The target was an alpha/beta hydrolase-fold protein from Actinomycetes.

Target sequence: MAPRASGTDTQSMLLEEFLPLLAGEGLDTGRTAVFGLSMGGFGALLLASQHRVPSLRAVAAMSPAVWSLYDAGRDDNFDSAEDFAANDIFALRPELELLPKRIDCGTSDNLLYSVKDYVSDLPGGHQGGFKDGGHDSGYWRSILPDVLTFIGRNLA

Starting minibinder sequence: MSKYFLDLDDPADREFLRDFLRIAREKGLAIPGLDDEDFDGDDDEIIKALRRRGLFPIMMRLEEARRR

Co-folded model of the target and the binder:
Amino acid sequence: MAPRASGTDTQSMLLEEFLPLLAGEGLDTGRTAVFGLSMGGFGALLLASQHRVPSLRAVAAMSPAVWSLYDAGRDDNFDSAEDFAANDIFALRPELELLPKRIDCGTSDNLLYSVKDYVSDLPGGHQGGFKDGGHDSGYWRSILPDVLTFIGRNLA
Amino acid sequence: MSKYFLDLDDPADREFLRDFLRIAREKGLAIPGLDDEDFDGDDDEIIKALRRRGLFPIMMRLEEARRR
């Protein structure tokens, strides 16, 4: 069944087109980090939790779109509960235990409580936090120096 | 509805991308495959360079910049 023009269409494009591209296609240049925002933040966390990036030293996500894909988009491009479980980043949080991670989200963002749920049981600790801001480039610009500092420290 | 991608036709999103490139450079970070000279081009040429490398999506790899 084709996905509809909602968050599910964007998620299908991410899962099928961008994740394999970033997972290791001719890119092993040594120590690396993955960074993303919104759906890209979800993608960065998923890619890291699947252990698909060689030499990954850190992951950073700004306002990651971390909804329960099974409950929110049951008739999207997941064929079964098993397909959903392979991409359920909530269930995959233990896979990130040893990886330095930073997660930020604005307090006026519709994703706030989903991101809080995600980080509430994120083993190994994490950096980042929740400060005033929405789901927009203004907020992301405001935290970007701190996010890139975190990445740089973990690549050194 | 929340934003799920950067729209390079939106000036605010272009400013985010400019900030990202500038700050990453200041902190010694590079996007794999992006030539440092692309940072000195005009906005349209930088955007084209990112699109050619598949870095236009809202998700990227970062590494330490090469030494001079």
């Amino acid at each position: 069944m084709a996905p509809r023009a909602s968050g599910t269409d964007t998620q299908s494009m991410l899962l099928e087109e961008f994740l394999p591209l970033l997972a290791g296609e001719g890119l092993d240049t040594g120590r690396t980090a993955v960074f993303g925002l919104s759906m890209g933040g979800f993608g960065a966390l998923l890619l890291a939790s699947q252990h698909r990036v060689p030499s990954l030293r850190a992951v950073a996500a700004m306002s990651p779109a971390v909804w329960s894909l099974y409950d929110a988009g049951r008739d999207d491009n997941f064929d079964s509960a098993e397909d959903f479980a392979a991409n359920d980043i909530f269930a995959l949080r233990p896979e990130l235990e040893l990886l330095p991670k930073r997660i930020d989200c604005g307090t006026s963002d519709n994703l706030l409580y989903s991101v809080k749920d995600y980080v509430s049981d994120l083993p190994g600790g994490h950096q980042g936090g929740f400060k005033d801001g929405g789901h927009d480039s203004g907020y992301w610009r405001s935290i970007l120096p701190d996010v890139l500092t975190f990445i740089g420290r973990n690549l050194a | 509805m929340s934003k799920y991608f950067l729209d390079l036709d939106d000036p605010a999103d272009r400013e985010f991308l400019r900030d990202f490139l500038r700050i990453a450079r200041e902190k010694g970070l590079a996007i794999p495959g992006l030539d440092d000279e692309d940072f000195d081009g005009d906005d349209d040429e930088i955007i084209k360079a990112l699109r050619r490398r598949g870095l236009f999506p809202i998700m990227m790899r970062l590494e330490e910049a090469r030494r001079r």

All structures and outcomes here came from computed predictions, and no affinity was measured.

The first design changed binder leucine 29 to isoleucine and methionine 59 to histidine. The loop leucine had packed against target Leu148 and Ile151, and the strand methionine against target Leu19, Leu22, Gly40, Gly43 and Leu47. The predicted effect on binding was about neutral, so the starting sequence remained the working design. In a shifted pose, isoleucine kept the leucine's partners and added target Leu22, Gly152 and Leu155, while histidine only grazed Glu17. Gains and losses may have balanced.

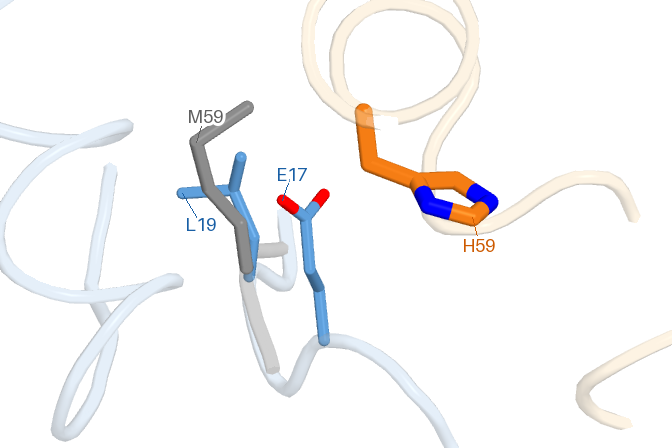
Methionine 59 to histidine near target Glu17 and Leu19, with the old binder overlaid on the new pose (old side chain gray, new orange, target blue). Throughout, dashed lines are the polar contacts of just the one model drawn; the text follows the consensus of the predictions, so the two can differ.

The second design changed serine 2 to isoleucine, aspartate 19 to glutamate and proline 57 to glutamate. The aspartate, in the first helix, had formed a salt bridge with target Arg141. Of the two loop residues, the serine had brushed target His135 and the proline had no consistent partner. The complex was predicted to form far less readily, and the mutations were dropped. No reliable pose emerged, leaving the cause unresolved.

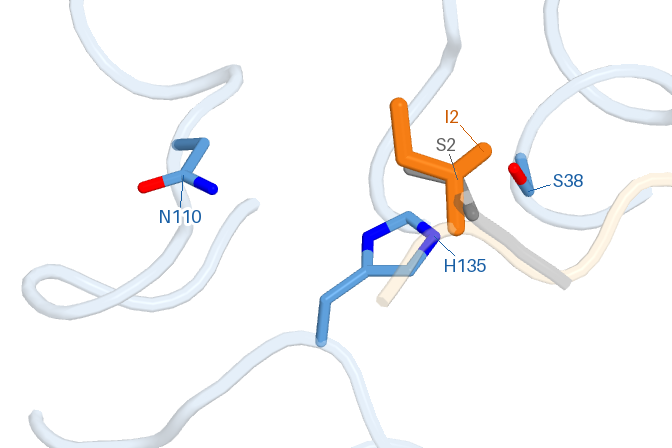
Serine 2 to isoleucine, with target Ser38, Asn110 and His135.

The third design changed only leucine 29 to alanine, at the contact with target Leu148 and Ile151. Predicted affinity diminished sharply, and the leucine was kept. The binder could not be placed with confidence. Since isoleucine had been tolerated, alanine was probably too small to cover this hydrophobic patch.

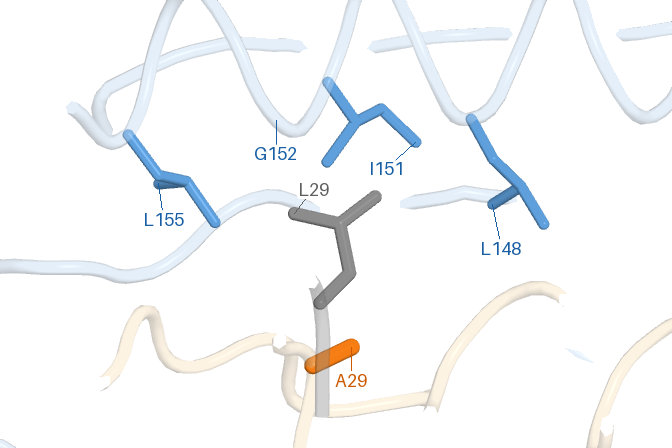
Leucine 29 to alanine, with target Leu148, Ile151, Gly152 and Leu155.

The fourth design changed leucine 6 to threonine and lysine 27 to histidine. The loop leucine had grazed target Ser137, while the lysine, in the first helix, had lain against target Pro145, Leu148 and Thr149 and hydrogen-bonded to Thr149. Modelled affinity stood far below that of the working design, which was retained. The pose was uncertain. Histidine may have been a poor substitute for a long, flexible chain, but neither mutation was tested alone.

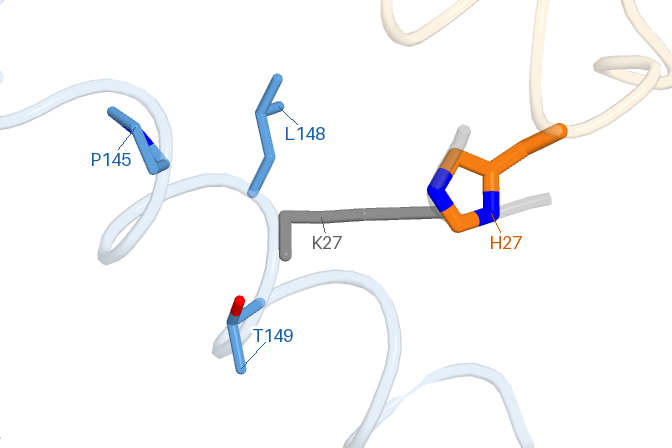
Lysine 27 to histidine, overlaid on the earlier pose, with target Pro145, Leu148 and Thr149.

The fifth design changed tyrosine 4 to isoleucine and glutamate 15 to aspartate. The loop tyrosine had touched target Thr10 and Met39, and the helical glutamate target Arg141. The computed effect was roughly neutral, and neither mutation was kept. Isoleucine lost Met39, while aspartate gained a salt bridge with Arg141, possibly in compensation.

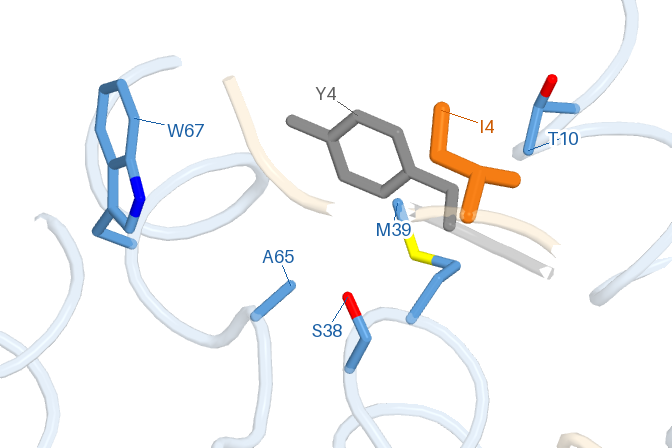
Tyrosine 4 to isoleucine, with target Thr10, Ser38 and Met39.

The sixth design changed methionine 59 to phenylalanine, where the strand met target Leu19, Leu22, Gly40, Gly43 and Leu47. The complex was expected to form about as readily, and the working design stood. The ring retained Leu19, Leu22 and Gly40, suggesting that it could stand in for methionine on this nonpolar surface.

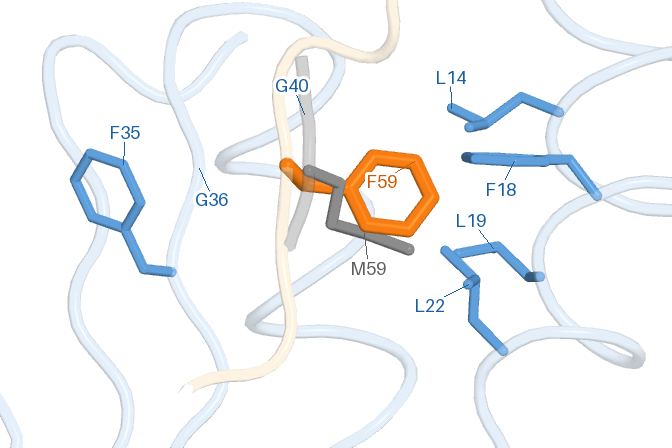
Methionine 59 to phenylalanine, with target Leu19, Leu22 and Gly40.

The seventh design changed aspartate 13 to proline, phenylalanine 16 to isoleucine, lysine 27 to glycine and glutamate 64 to glutamine. In the first helix, the aspartate had hydrogen-bonded to target Ser137, the phenylalanine had nestled among Leu37, Met62, Trp140, Arg141 and Leu144, and the lysine had covered Pro145, Leu148 and Thr149. The loop glutamate had paired with target Arg31 and touched Leu155. Predicted affinity fell steeply, and the set was discarded. No dependable pose was found. Lost packing and the low helix propensity of proline and glycine were both plausible causes.

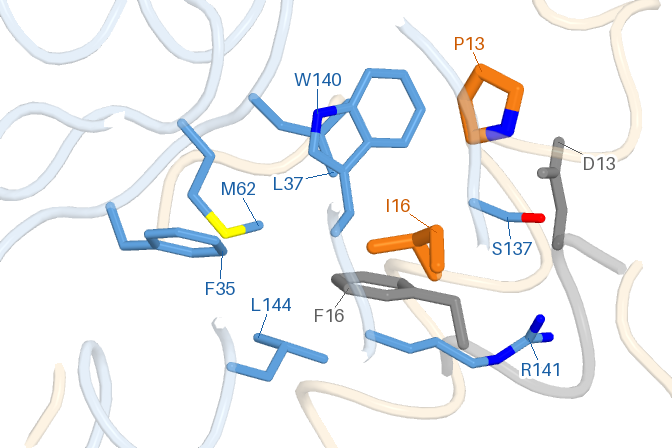
Phenylalanine 16 to isoleucine and aspartate 13 to proline, with target Leu37, Met62, Ser137, Trp140, Arg141 and Leu144.

The eighth design changed glutamate 15 to lysine, methionine 59 to phenylalanine, arginine 61 to valine and glutamate 63 to alanine. Glutamate 15 had rested on target Arg141, and the methionine on the patch around target Leu22. The strand arginine had touched target Leu22 and Leu27 and bonded to the backbone of Leu22 and Ala23. Glutamate 63, in a loop, had skimmed target Thr29, Arg31 and Leu155. Predicted affinity stood above that of the working design, which this one replaced. The pose shifted, and the new phenylalanine, valine and alanine formed backbone hydrogen bonds with target Leu37, Phe35 and Ala33, respectively. This new strand pairing may have outweighed placing lysine near the like-charged Arg141. Phenylalanine alone had been neutral, so the gain apparently required at least one of the other mutations.

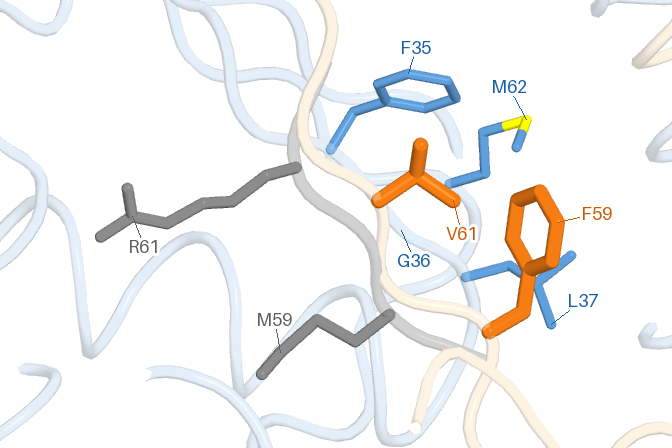
Methionine 59 to phenylalanine and arginine 61 to valine, with the old binder overlaid on the new pose beside target Phe35, Gly36 and Leu37.

The ninth design changed lysine 27 to phenylalanine, glycine 33 to arginine and arginine 67 to leucine. The lysine had packed on target Leu148 and Thr149 and hydrogen-bonded to the latter; the two loop residues had no regular partners. The predicted effect was strongly unfavorable, and the design was set aside. Phenylalanine kept the packing without the hydrogen bond, and the new arginine formed a salt bridge with target Glu25 while binder Arg53 lost its own. These modest changes did not explain so large a drop.

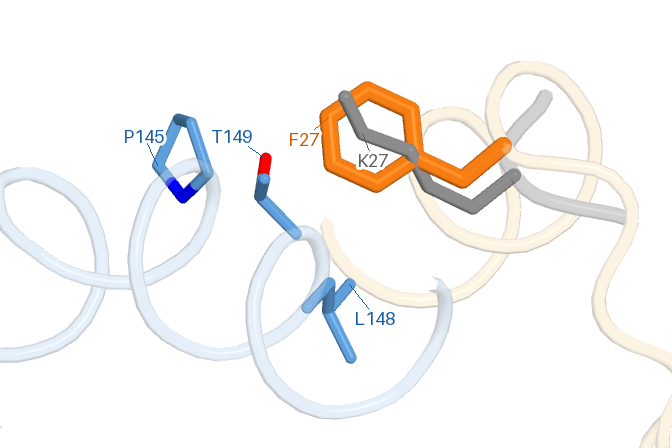
Lysine 27 to phenylalanine, with target Pro145, Leu148 and Thr149.

The tenth design changed phenylalanine 56 to asparagine, isoleucine 58 to serine and glutamate 64 to arginine, in the loops flanking the strand. The phenylalanine had no steady partner, the isoleucine had touched target Met13, and the glutamate had only skimmed target Gly26, Leu27, Arg31, Thr32 and Leu155. The complex was predicted to form more readily, and this became the working design. In another shifted pose, serine paired with the backbone of target Leu37, and asparagine stayed clear. Arginine bonded to the backbone of target Asp28 and Gly152 and lay against Gly152, Leu155 and Ala156. Anchoring both ends of the strand was a plausible source of the gain.

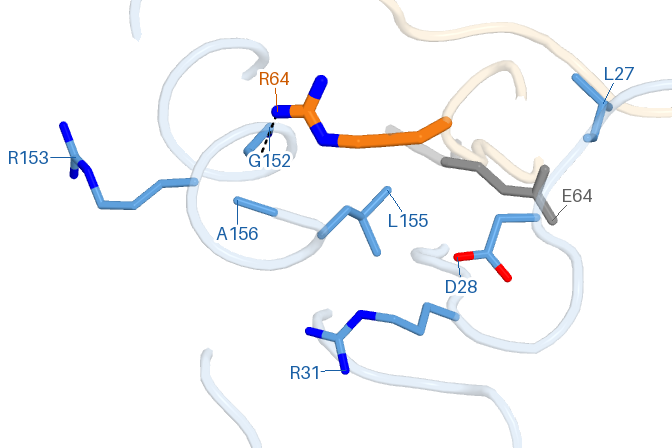
Glutamate 64 to arginine, with target Asp28, Gly152, Leu155 and Ala156.

The eleventh design changed aspartate 13 to tyrosine, leucine 29 to methionine and leucine 62 to tyrosine. The aspartate had bonded to target Ser137, and leucine 29 had by then settled against target Gly152. Leucine 62, in the strand, had paired with the backbone of target Ala33 and touched Ile151. Computed affinity diminished greatly, and the mutations were rejected. The pose was unreliable. A bulky tyrosine may have crowded either site, although no mutation could be singled out.

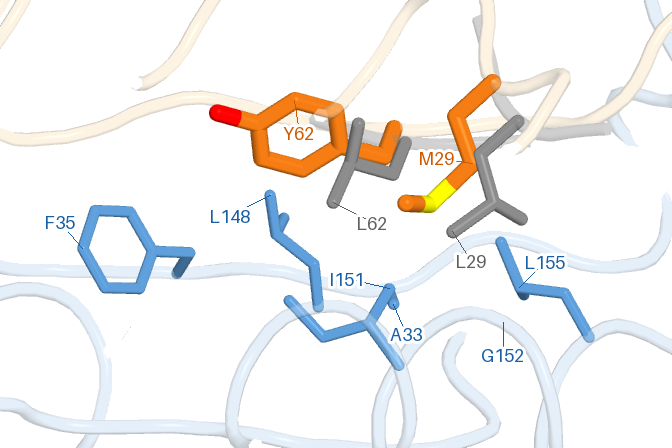
Leucine 62 to tyrosine and leucine 29 to methionine, with target Ala33, Ile151 and Gly152.

The twelfth design changed lysine 3 to leucine, leucine 6 to valine and leucine 29 to arginine, all in loops. The lysine had rested on target Trp140, with backbone hydrogen bonds to Ser38 and His135. Leucine 6 had touched target Leu37 and Trp140, and leucine 29 target Gly152. Expected affinity stood far below that of the working design, which was unchanged. No convincing pose resulted. Shorter chains at Trp140, or a charge beside a nonpolar patch, could have been responsible.

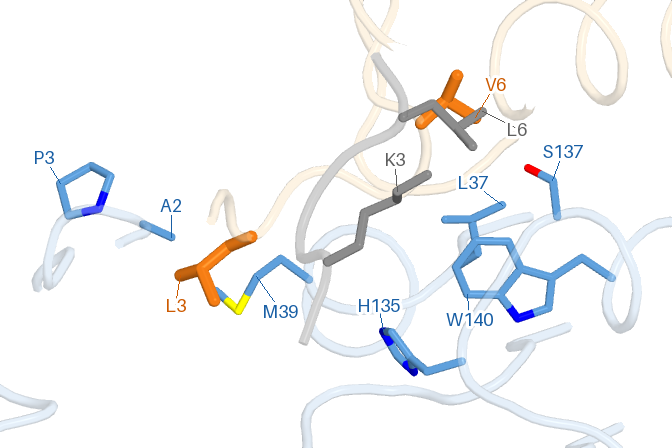
Lysine 3 to leucine and leucine 6 to valine, overlaid on the earlier pose, with target Leu37, His135 and Trp140.

The thirteenth design changed tyrosine 4 to proline, serine 58 to aspartate and alanine 63 to glutamate. The tyrosine and serine had touched and made backbone bonds with target Met39 and Leu37, respectively, while the alanine had grazed target Asp28, Arg31, Thr32 and Leu155. The modelled effect was about neutral, and nothing was carried forward. The pose shifted and proline lost contact, but aspartate kept the Leu37 bond, as suited an interaction made through the backbone. Glutamate remained peripheral. New contacts from binder Ser2 and Phe5 may have offset the losses.

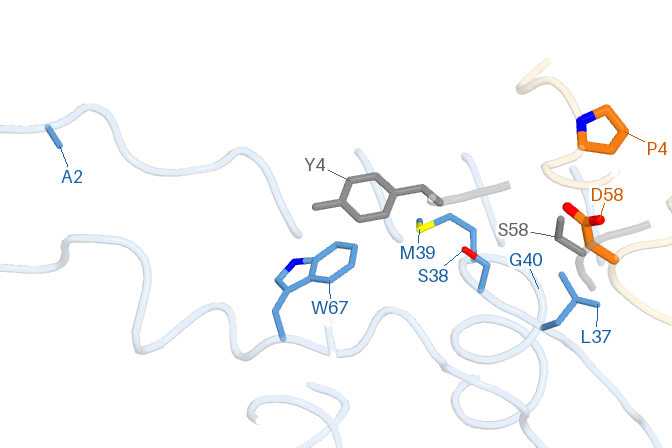
Serine 58 to aspartate and tyrosine 4 to proline, with target Leu37, Ser38 and Met39.

The fourteenth design changed phenylalanine 20 to tryptophan and leucine 29 to glutamate. The phenylalanine, in the first helix, had packed against target Phe35, Leu144 and Leu148, and the leucine against target Gly152. The complex was predicted to form much less readily, so both mutations were dropped. Tryptophan lost Leu144. Glutamate touched target Ile151 and bonded to the Gly152 backbone, while binder Arg64 lost its packing on Gly152 and Leu155. An oversized ring or a carboxylate in hydrophobic surroundings may have been costly.

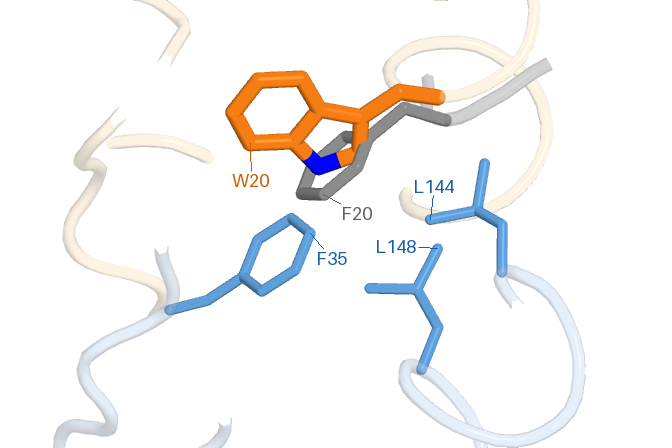
Phenylalanine 20 to tryptophan, with target Phe35, Leu144 and Leu148.

The fifteenth design changed phenylalanine 5 to methionine, alanine 12 to asparagine, lysine 27 to methionine and phenylalanine 59 to tyrosine. The loop phenylalanine had touched target Met39, the helical alanine had brushed Ser137, and the lysine had held Leu148 and Thr149. Phenylalanine 59 had lain against target Leu14, Val34, Gly40, Gly43 and Ala44. Predicted affinity was roughly retained, and the working design stood. Methionine 5 lost contact, asparagine remained marginal, and tyrosine kept all partners but Leu14. Methionine 27 preserved the packing without the hydrogen bond, suggesting that a long, flexible chain mattered more there than a polar tip.

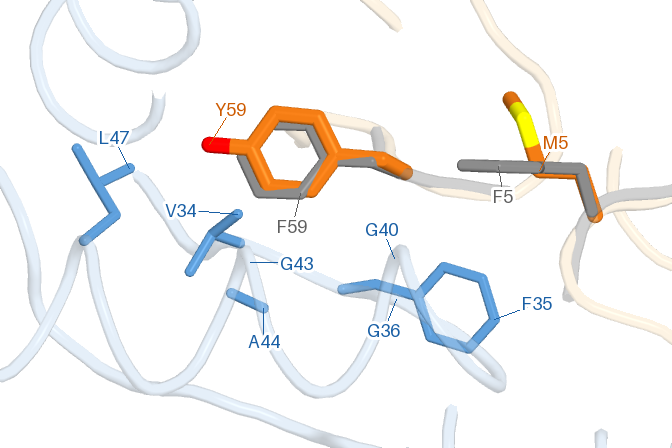
Phenylalanine 59 to tyrosine and phenylalanine 5 to methionine, with target Val34, Gly40, Gly43 and Ala44.

The sixteenth design changed tyrosine 4 to leucine and lysine 48 to glutamate. The tyrosine had packed against and backbone-bonded to target Met39; the lysine, in the third helix, had no lasting target contact. Computed affinity stood above that of the working design, and both mutations were adopted. Leucine kept the backbone bond, and glutamate stayed off the interface. The contacts did not account for the gain.

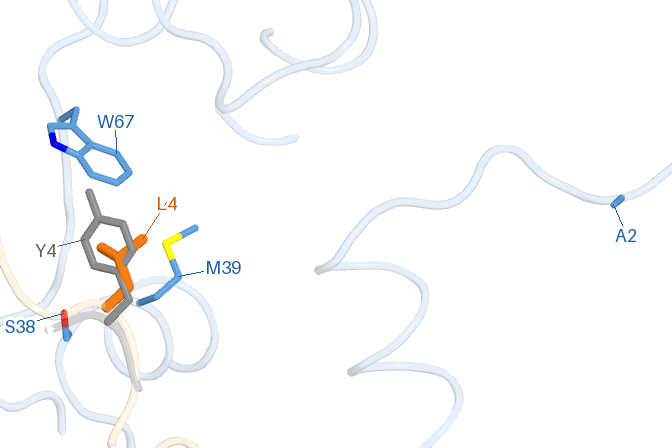
Tyrosine 4 to leucine, with target Ser38 and Met39.

The seventeenth design changed glycine 41 to leucine, at a loop position with no consistent target contact. The predicted effect was favorable, and the mutation was kept. Leucine also stayed clear of the target, so any benefit was presumably indirect, perhaps through a less flexible loop.

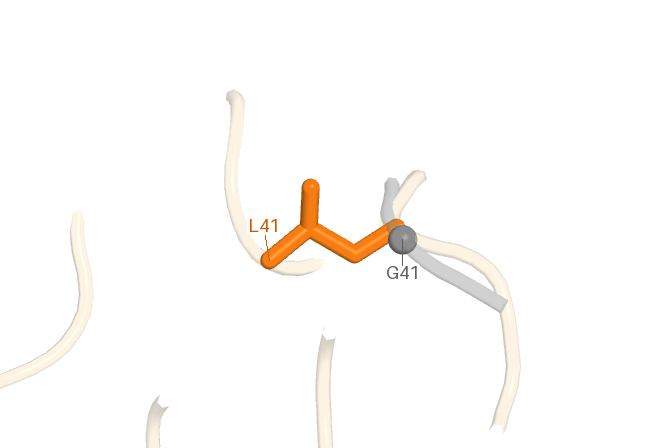
Glycine 41 to leucine, with no target residue near enough to be drawn.

That design was the best overall, with a confidently modelled interface and predicted binding far better than at the start.

Final sequence: MSKLFLDLDDPADRKFLRDFLRIAREKGLAIPGLDDEDFDLDDDEIIEALRRRGLNPSFMVLARARRR

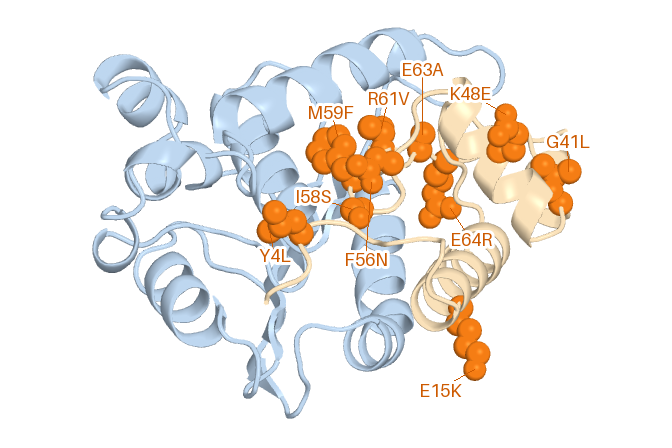
The final complex, with the target pale blue, the binder pale orange and side chains differing from the start as orange spheres.

Overall, the predictions favored a binder that combined strand pairing with hydrophobic packing. Binder Ser58, Met60 and Leu62 paired with the backbone of target Leu37, Phe35 and Ala33. Phe59 covered the surface around target Val34 and Gly40, where tyrosine was also tolerated, and Arg64 and Arg66 anchored the tail near target Gly26 to Asp28. On the binder's first helix, Phe16, Phe20 and Ile23 supplied bulky nonpolar side chains to the surface running from target Phe35 and Trp140 to Leu148. Asp13 and Asp19 offered carboxylates to target Ser137 and Arg141. Near the N-terminus, binder Lys3 and Leu6 lay on target Trp140, and Leu4 bonded to the Met39 backbone.

The predictions also favored long, flexible lysine or methionine at binder position 27, and leucine or isoleucine at 29. Alanine at 29 was the clearest substitution to avoid. Methionine or charged residues at 29, rings or glycine at 27, and replacements of binder Phe16, Phe20, Asp13, Asp19 or Leu62 appeared only in designs predicted to bind far worse, although always alongside other mutations.